The target is the endoribonuclease YbeY from a member of the Cyanobacteriota, and the binder is a minibinder of three helices.

Target sequence: MQPVLECEIFVENASGLELPELAIAPWENHLQRWLPELTAALPPADGYELTLRFTTDAEIHNLNHQYRHKDQPTDVLSFAALEDNFASPLPPGEPLYLGDIIVSVETAQRQAQERQHSLQTELGWLVSHGLLHLLGWDHPDEARLIEMLDRQAVLLRNVQLIP

Starting binder sequence: MSDDDREVLAALFAVLVVAQYRYLQALAQRAGERRIERKRRRYERILEAAPRMSVDDARELVERYERRVARR

Backbone model:
């Protein structure tokens, strides 16, 4: 049995929408269950922290333009925070910050309708995708993208966001 | 200075700006005092380290940091 992974998950709803699909506790639970499944990608640490932020098209577009130099709509962004690995050692007991997953709820709503599945399912695909990118997964070609989508499907089934 | 070095320095600056953004957002949202302090320390550690980071270390960090994510 692997050691218990200490994870501090912060979920923020900055979308301006009050929807059941954006409830904080379920998303904290999903991420708590997903991180141990991805241990090979985690640097050794006493614990981990990450933030999930549900937001608007306006904010995510601004972040994409300002920090990634891309003036394009997007559905999810990940900002890795692995820079702590090159700075001074963390104090004992301080979690390693993994970074931020930022999701536009407005885009997720449109994509859920287009793909004919629930908003909750669409958010699952976006959040799991953002999590894999935080942990260093990438899809420079079609084969790598299929690998990411297969891994995401396993994560989503584990928390019953897809059948 | 090479074009590669300039690109790396620009991306390191973006990492610093994002760390500052995290700290300011925690303050604006009145996050718990412990969480605000952690964000501040992380920002300050990056400030101290960035001028001394090797180009190779910075390039590696930048490649992991600046991912745009779109679900397919």
């Amino acid at each position: 049995m692997q050691p218990v992974l200490e994870c501090e998950i912060f979920v923020e709803n900055a979308s301006g929408l009050e929807l059941p699909e954006l409830a904080i506790a379920p998303w904290e639970n999903h991420l708590q269950r997903w991180l141990p499944e991805l241990t090979a990608a985690l640097p050794p640490a006493d614990g981990y922290e990450l933030t999930l932020r549900f937001t608007t098209d306006a904010e995510i577009h601004n972040l994409n333009h300002q920090y990634r130099h891309k003036d394009q709509p997007t559905d999810v962004l990940s900002f890795a925070a692995l820079e702590d690995n090159f700075a001074s050692p963390l104090p004992p007991g301080e979690p390693l910050y993994l970074g931020d997953i930022i999701v536009s709820v407005e885009t997720a709503q449109r994509q859920a309708q287009e793909r004919q599945h629930s908003l909750q399912t669409e958010l699952g695909w976006l959040v799991s995708h953002g999590l894999l990118h935080l942990l260093g997964w990438d899809h420079p070609d079609e084969a790598r993208l299929i690998e990411m989508l297969d891994r995401q499907a396993v994560l989503l089934r584990n928390v019953q966001l897809i059948p | 200075m090479s074009d590669d070095d300039r690109e790396v320095l620009a991306a390191l600056f973006a990492v610093l700006v994002v760390a500052q953004y995290r700290y300011l957002q925690a303050l604006a949202q009145r996050a718990g005092e412990r969480r605000i302090e952690r964000k501040r320390r992380r920002y300050e550690r990056i400030l101290e380290a960035a001028p001394r980071m090797s180009v190779d270390d910075a390039r590696e960090l930048v490649e992991r940091y600046e991912r745009r994510v779109a679900r397919r």

Every structure described here, and every gain, loss or tie in binding, is a computational estimate and not a laboratory measurement.

The first variant carries Y21E and Q29E in helix 1, with R35K and I36V in helix 2. For this variant, the predicted binding affinity declines. The starting binder has no dependable modelled pose on the target, and neither does the variant, so there are no contacts to compare. Two of the edits add negative charge, but nothing in the model shows what that charge would meet, and the cause stays open. The starting binder remains the current lead.

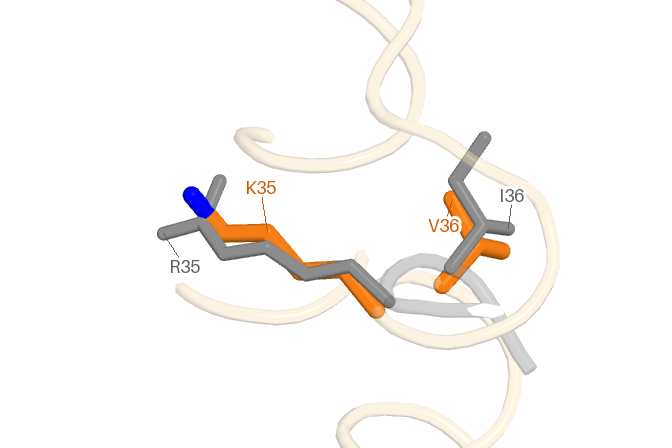
The R35K and I36V edits, with the old side chains in gray and the new ones in orange; no target residue, which would be blue, is close enough to be drawn. Only one of the repeated predictions is pictured each time, with dashes for its possible hydrogen bonds; a bond that most other predictions lack is treated as absent in the text.

The next variant combines V15I in helix 1 with R72Q in the loop at the binder's C-terminal end. The model suggests that this pair leaves affinity for the target where it was. Isoleucine is only slightly larger than valine, while R72Q removes a positive charge. Without a dependable pose for the current lead or the variant, the contacts cannot say whether either edit matters. The pair is not carried forward.

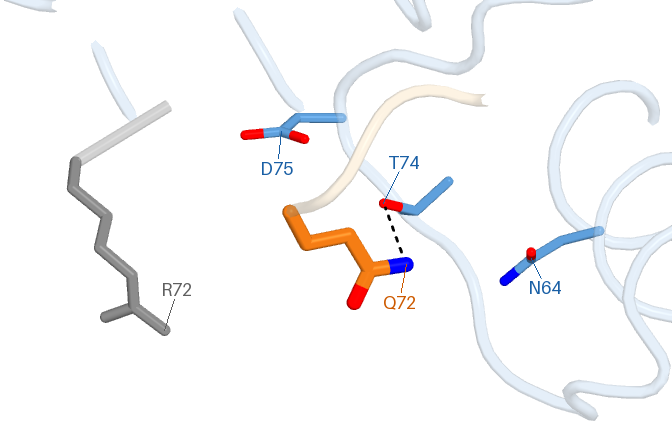
The R72Q edit, with the old binder laid onto the new pose, near target residues N64, T74 and D75.

Now V17S in helix 1, R35H in helix 2, R64A in helix 3 and R68A in the C-terminal loop are made together. The modeled complex suggests that the set, versus the running best, tightens binding to the target. A usable pose also appears. The binder's S17 lies against the target's Y67 and hydrogen-bonds to it through its backbone. H35 packs against F10 and hydrogen-bonds to E49, and A64 rests on L82. The binder's A68 makes a backbone hydrogen bond to the target's own R68 and packs on R68, L77 and F79. Removing two arginines may suit this partly greasy surface, though the four edits cannot be separated. All four are carried forward.

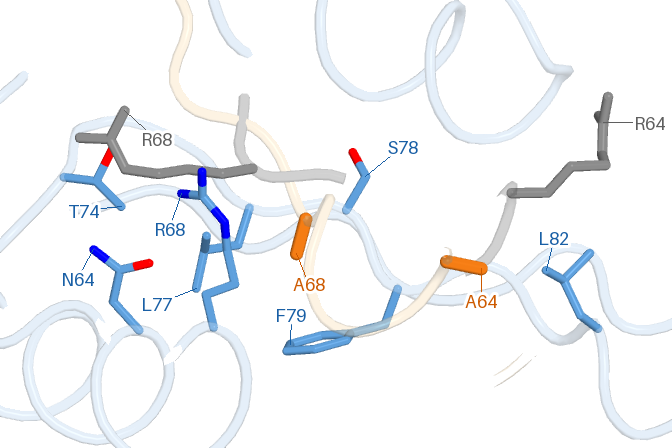
The R68A and R64A edits, near target residues N64, R68, T74, L77, S78, F79 and L82.

From the current lead, the next variant takes R22K in helix 1 with E66K and R67F in helix 3. From what the model says, this combination likely diminishes binding. In the current lead, R22 reaches the backbone of the target's F79 and A80 with side-chain hydrogen bonds, forms salt bridges with E83 and D100, and packs on Y97 and D100. E66 only grazes the target's R68, and R67 has no steady contact. The variant has no dependable pose. Lysine keeps the charge of R22 but has fewer hydrogen-bonding groups, which may make it a poorer fit there; the other two edits could also contribute. The current lead stands.

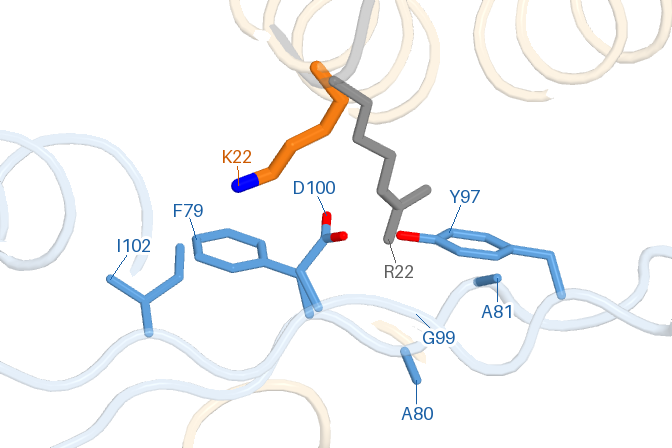
The R22K edit, near target residues F79, A80, A81, Y97, G99, D100 and I102.

R38D in helix 2 and R71E in the C-terminal loop come next. According to the structural model, the pair sharply decreases binding to the target. Before the edits, R38 bridges the target's E8 and E49 and packs on P95. R71 forms a salt bridge with E122, packs on W125, L126 and H129, and makes a backbone hydrogen bond to D75, despite sitting near the like-charged R115. Afterwards no dependable pose remains. Both edits put a negative charge where the binder had been pairing with target acids, so repulsion is a plausible cause. The current lead is kept.

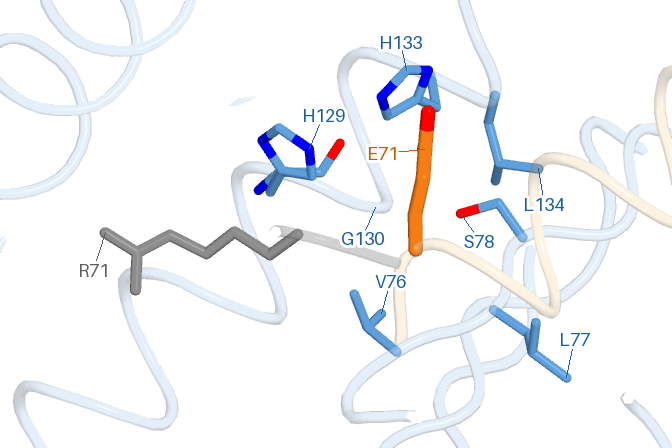
The R71E edit, with the variant laid onto the earlier design's pose, near target residues V76, L77, S78, H129, G130, H133 and L134.

The following variant joins A14L in helix 1 to A64E in helix 3. Once both are introduced, the predicted interaction between this binder and the target strengthens. A14 had made only marginal contact with the target's Y67; L14 packs against it properly. Position 64 rests on L82 both before and after, while R71 loses its packing on H129. The larger hydrophobic side chain at 14 offers a reasonable explanation, but A64E is never tested apart from it here. Both edits join the current lead.

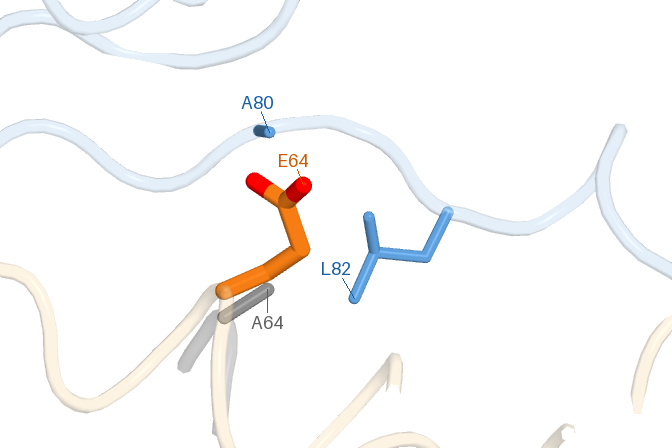
The A64E edit, near target residues A80 and L82.

Next comes a single edit, V18L in helix 1. For the V18L variant, the predicted binding affinity improves greatly. V18 already packs on the target's Y67. L18 keeps that contact, adds packing on F79 and gains a backbone hydrogen bond to Y67. Nearby, L14 also gains a backbone hydrogen bond to Y67, Y21 packs on E59, and Y65 packs on Y67. Because nothing else changes in the sequence, the predicted gain belongs to this edit. Leucine's longer side chain probably fills the space beside the two aromatic residues better. V18L is carried forward.

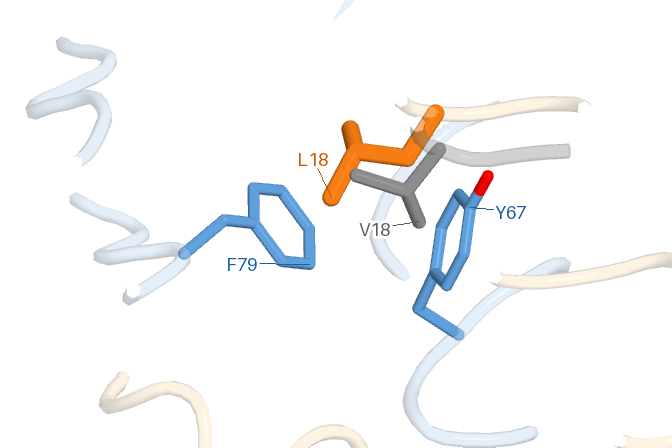
The V18L edit, near target residues Y67 and F79.

Q29F in helix 1, A49E in helix 2 and R71Q in the C-terminal loop form the next variant. The model suggests that this trio leaves affinity for the target far lower than before. F29 keeps the packing on the target's E12 and adds F10. E49 keeps the packing on F86 and A87 and gains a hydrogen bond to S88. At 71, however, the backbone hydrogen bond to D75 and the packing on W125, L126 and H129 give way to faint contact with H129 and H139. That loss is the likeliest reason, since the other two positions lose nothing visible. The current lead is unchanged.

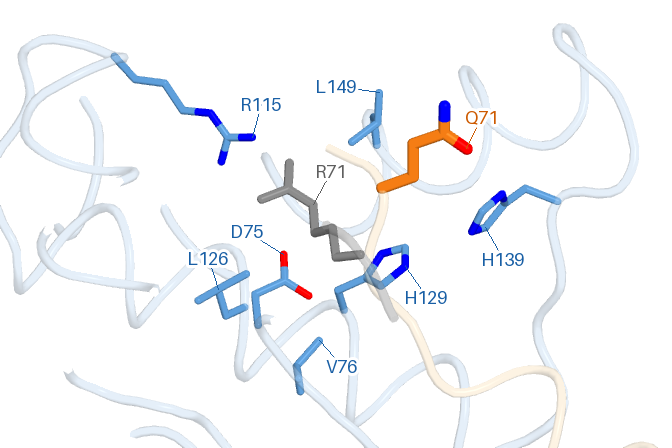
The R71Q edit, near target residues D75, V76, R115, L126, H129, H139 and L149.

The next variant makes L14A, L18V and Y21F in helix 1 and H35R in helix 2. The modeled complex suggests that the set, versus the running best, loosens binding to the target severely. In the current lead, L14 and L18 pack on the target's Y67, with L18 also covering F79. Y21 hydrogen-bonds to R53 and E59, and H35 packs on F10 and hydrogen-bonds to E49. No dependable pose survives the edits. Three of them trim away hydrophobic bulk or a hydroxyl group, which may undermine the helix 1 contacts, though H35R cannot be excluded. None is kept.

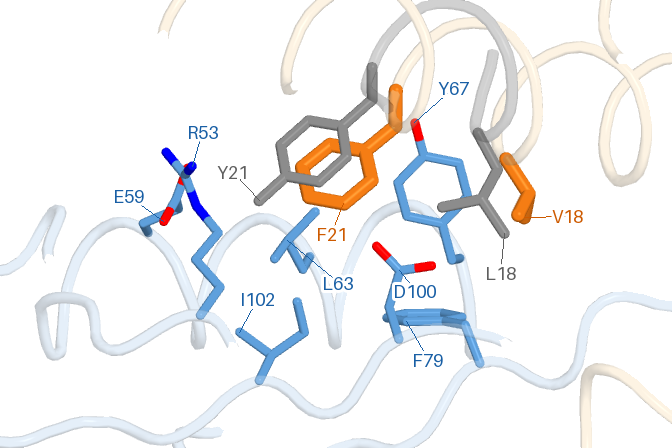
The Y21F and L18V edits, near target residues R53, E59, L63, Y67, F79, D100 and I102.

R45N in helix 2, Y65W and E66K in helix 3, and R71M in the C-terminal loop are tried together. From what the model says, this set likely diminishes binding. R45 had packed on the target's A87 and L90, but N45 only brushes A87. Y65 packs on Y67 and F79, and W65 keeps just F79. E66 loses its backbone hydrogen bond to R68 and its packing on H69 when it becomes K66. M71 retains the backbone hydrogen bond to D75 and packing on L126 and H129, but not on W125. The shorter, uncharged N45 is one plausible weakness among several. The current lead stays.

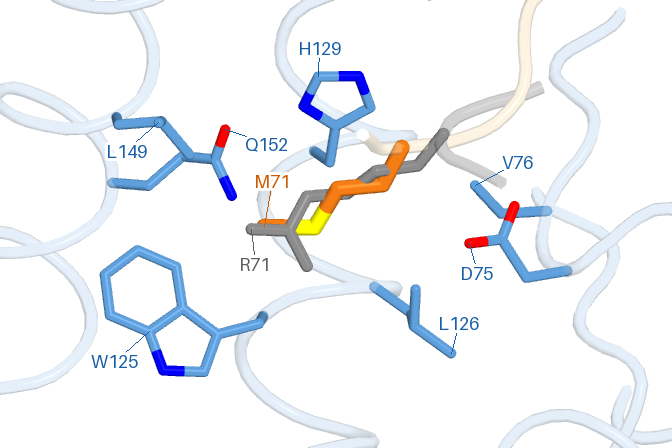
The R71M edit, near target residues D75, V76, W125, L126, H129, L149 and Q152.

Next, helix 2 receives R38Y, E48I and A49L, and the C-terminal loop receives R72A. According to the structural model, the four edits greatly decrease binding to the target. R38 bridges the target's E8 and E49 and packs on P95 beforehand; A49 packs on F86 and A87, while E48 and R72 have only marginal contacts with S88 and R115. The variant yields no dependable pose. Tyrosine cannot replace arginine's positive charge beside two acids, which may explain much of the loss. The edits are dropped.

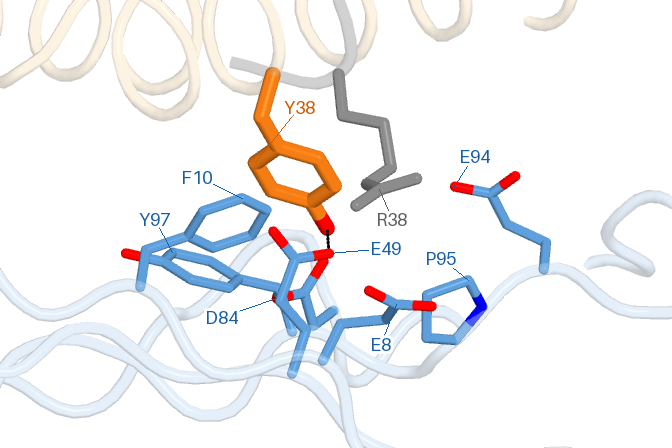
The R38Y edit, near target residues E8, F10, E49, D84, E94, P95 and Y97.

V15I and R72Q return, now on the current lead and alongside Q25T in helix 1. Once the three are introduced, the predicted interaction between this binder and the target strengthens. V15 had little contact with the target's E83 and F86; I15 packs on both and on L82. T25 keeps the packing on R53 but gives up a hydrogen bond to it. Q72 gains backbone hydrogen bonds to D75 and R115. Elsewhere, R22 loses its salt bridge with E83, K39 its packing on Y97, and I46 its packing on F86. The extra hydrophobic bulk of I15 is a likely help, but the edits are not separated. All three are carried forward.

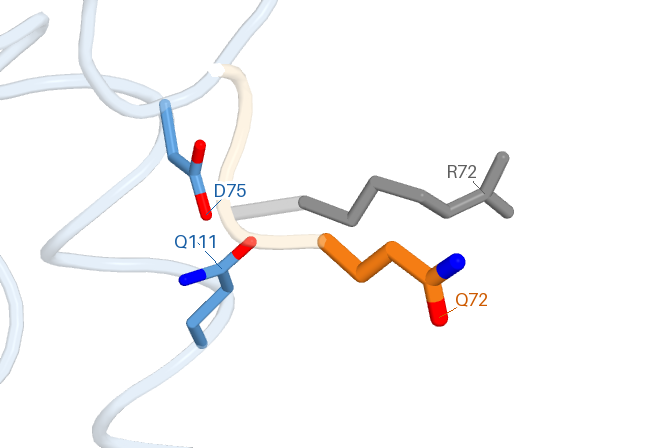
The R72Q edit, near target residues D75 and Q111.

I15Y in helix 1 is then combined with R45Y and I46H in helix 2. For this variant, the predicted binding affinity declines steeply. I15 loses its packing on the target's L82, E83 and F86, and Y15 finds no steady replacement. R45 had bridged D84, hydrogen-bonded to the backbone of S88 and packed on A87 and L90; Y45 keeps only A87. H46 still packs on E83, as I46 did. The whole pose shifts, and new contacts from L61, V69 and R71 do not compensate in the prediction. Tyrosine's bulk at 15 and missing charge at 45 may both be unsuitable. The current lead remains.

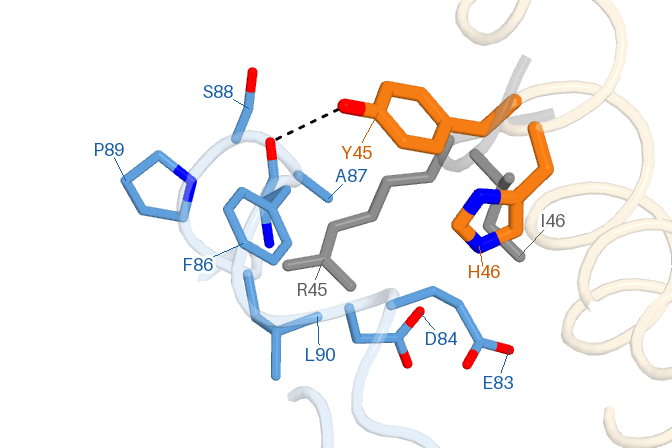
The R45Y and I46H edits, near target residues E83, D84, F86, A87, S88, P89 and L90.

The next pair is G32P, in the loop between helices 1 and 2, and K39Q in helix 2. The model suggests that the pair leaves affinity for the target higher than before. G32 had no steady contact, whereas P32 packs on the target's F10. Q39 retains the hydrogen bond to Y97 and also packs on it. R34 gains a salt bridge with E8 and packing on F10, while R42 loses a hydrogen bond to the backbone of P95 and the binder's A68 no longer packs on the target's R68. Proline's added hydrophobic surface beside F10 may help, though the pair shares the credit. Both edits are carried forward.

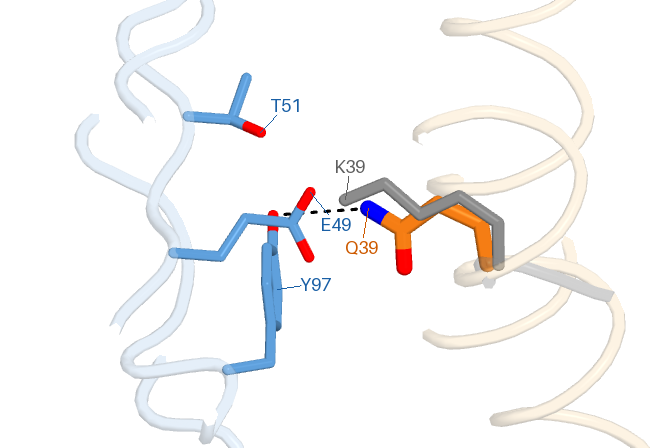
The K39Q edit, near target residues E49, T51 and Y97.

A26K in helix 1, R38Q in helix 2, Y65I in helix 3 and A68V in the C-terminal loop follow. The modeled complex suggests that the set, versus the running best, loosens binding to the target dramatically. Beforehand, R38 bridges the target's E8 and E49 and packs on P95. Y65 packs on Y67, F79 and L82; A68 makes a backbone hydrogen bond to R68 and packs on F79; A26 barely reaches E12. The variant has no dependable pose. Glutamine is polar but uncharged, so losing both salt bridges is a plausible contributor. The current lead is retained.

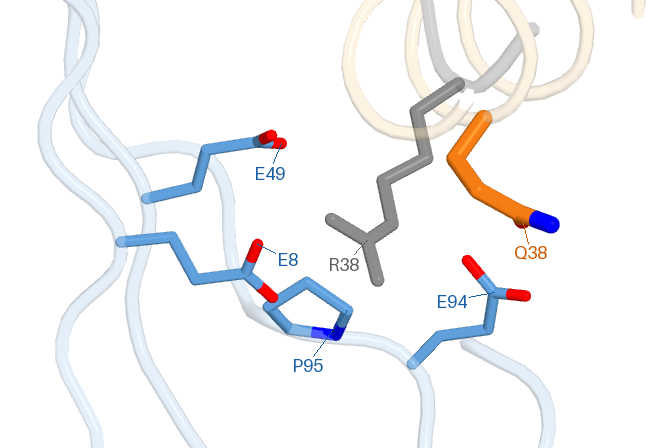
The R38Q edit, with the variant laid onto the earlier design's pose, near target residues E8, E49, E94 and P95.

A31S, in the loop after helix 1, is paired with R38H in helix 2. From what the model says, the pair likely diminishes binding. S31 gains only a faint contact with the target's E12. H38 gives up the salt bridges with E8 and E49, yet hydrogen-bonds to E49 and the backbone of P95 and packs on E49, E94, P95 and Y97. Elsewhere, R22 regains its salt bridge with E83 but loses a hydrogen bond to the backbone of A80, and I15 loses its packing on L82 and F86. With gains and losses so mixed, the contacts do not settle the cause. The pair is set aside.

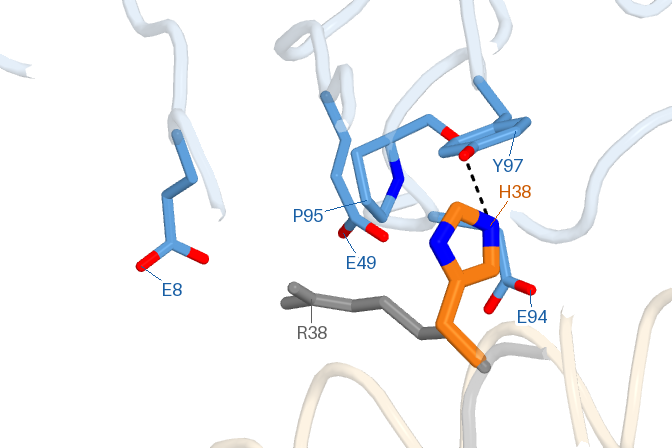
The R38H edit, near target residues E8, E49, E94, P95 and Y97.

R41N and R42F in helix 2 are tested with A68E in the C-terminal loop. According to the structural model, this set strongly decreases binding to the target. R41 loses its salt bridge with the target's E94, and N41 finds no steady contact. R42 had packed on Y97; F42 packs on E83 instead. E68 forms a salt bridge with K70, but gives up the backbone hydrogen bond to R68 and the packing on F79 that A68 had made. Losing a positive charge opposite E94 is one plausible cost, not separable from the others. These edits are not adopted.

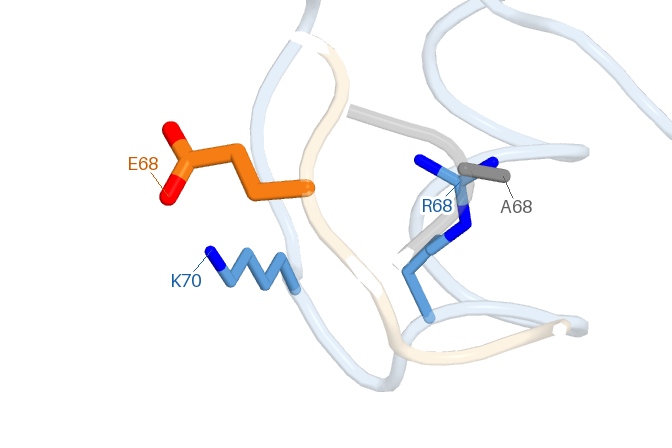
The A68E edit, with the old binder laid onto the new pose, near target residues R68 and K70.

The current lead after G32P and K39Q is therefore the best design overall. It is predicted to bind far better than the starting binder, and its modelled interface is well defined.

Best binder sequence: MSDDDREVLAALFLILSLAQYRYLTALAQRAPERHIERQRRRYERILEAAPRMSVDDARELVEEYERAVARQ

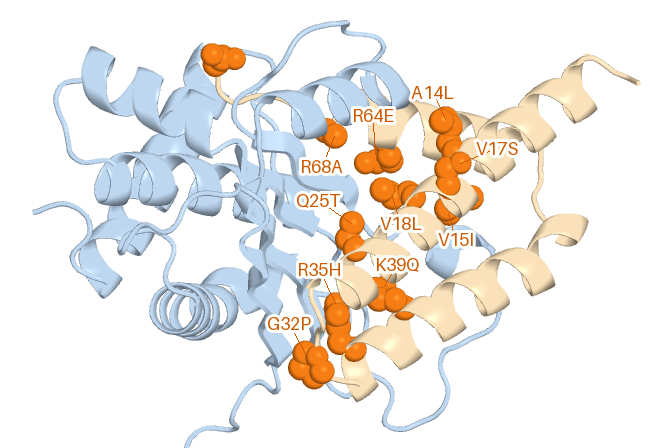
The whole complex of the best design, with the target in pale blue, the binder in pale orange and the side chains that differ from the start as orange spheres.

The predictions favor a binder that offers this target hydrophobic side chains on one helix and positive charge on the next. On helix 1, positions 14, 15 and 18 want mid-sized aliphatic residues: L14 and L18 against the target's Y67, with L18 also on F79, and I15 against L82, E83 and F86. The case is clearest for L18, the only edit tested alone. Tyrosine at 15 and smaller residues at 14 and 18 appear only in weaker variants, always with other edits. Y21 and R22 add polar contacts to R53, E59 and D100 that look worth keeping.

Helix 2 faces an acidic stretch. R38, between E8 and E49, is the most heavily tested position: aspartate, tyrosine, glutamine and histidine all occur in variants predicted to be worse, though never alone. R34, R41 and R45 likewise pair with target acids, and replacing R41 or R45 with an uncharged residue accompanies predicted losses. H35 and P32 suit the neighborhood of F10.

At the C-terminal end, R71 combines a charge near E122 with packing on W125, L126 and H129. Glutamate, glutamine and methionine there all accompany weaker predictions. A small alanine at 68 sits well by R68 and F79, while valine and glutamate appear only in losing sets. Y65, beside Y67, F79 and L82, is best left as tyrosine on present evidence.

The main things to avoid are acidic residues at 38 and 71, loss of the helix 2 arginines that face acids, and shrinking the hydrophobic contacts on Y67. Since most edits traveled in groups, these are leanings of the model, best checked one edit at a time.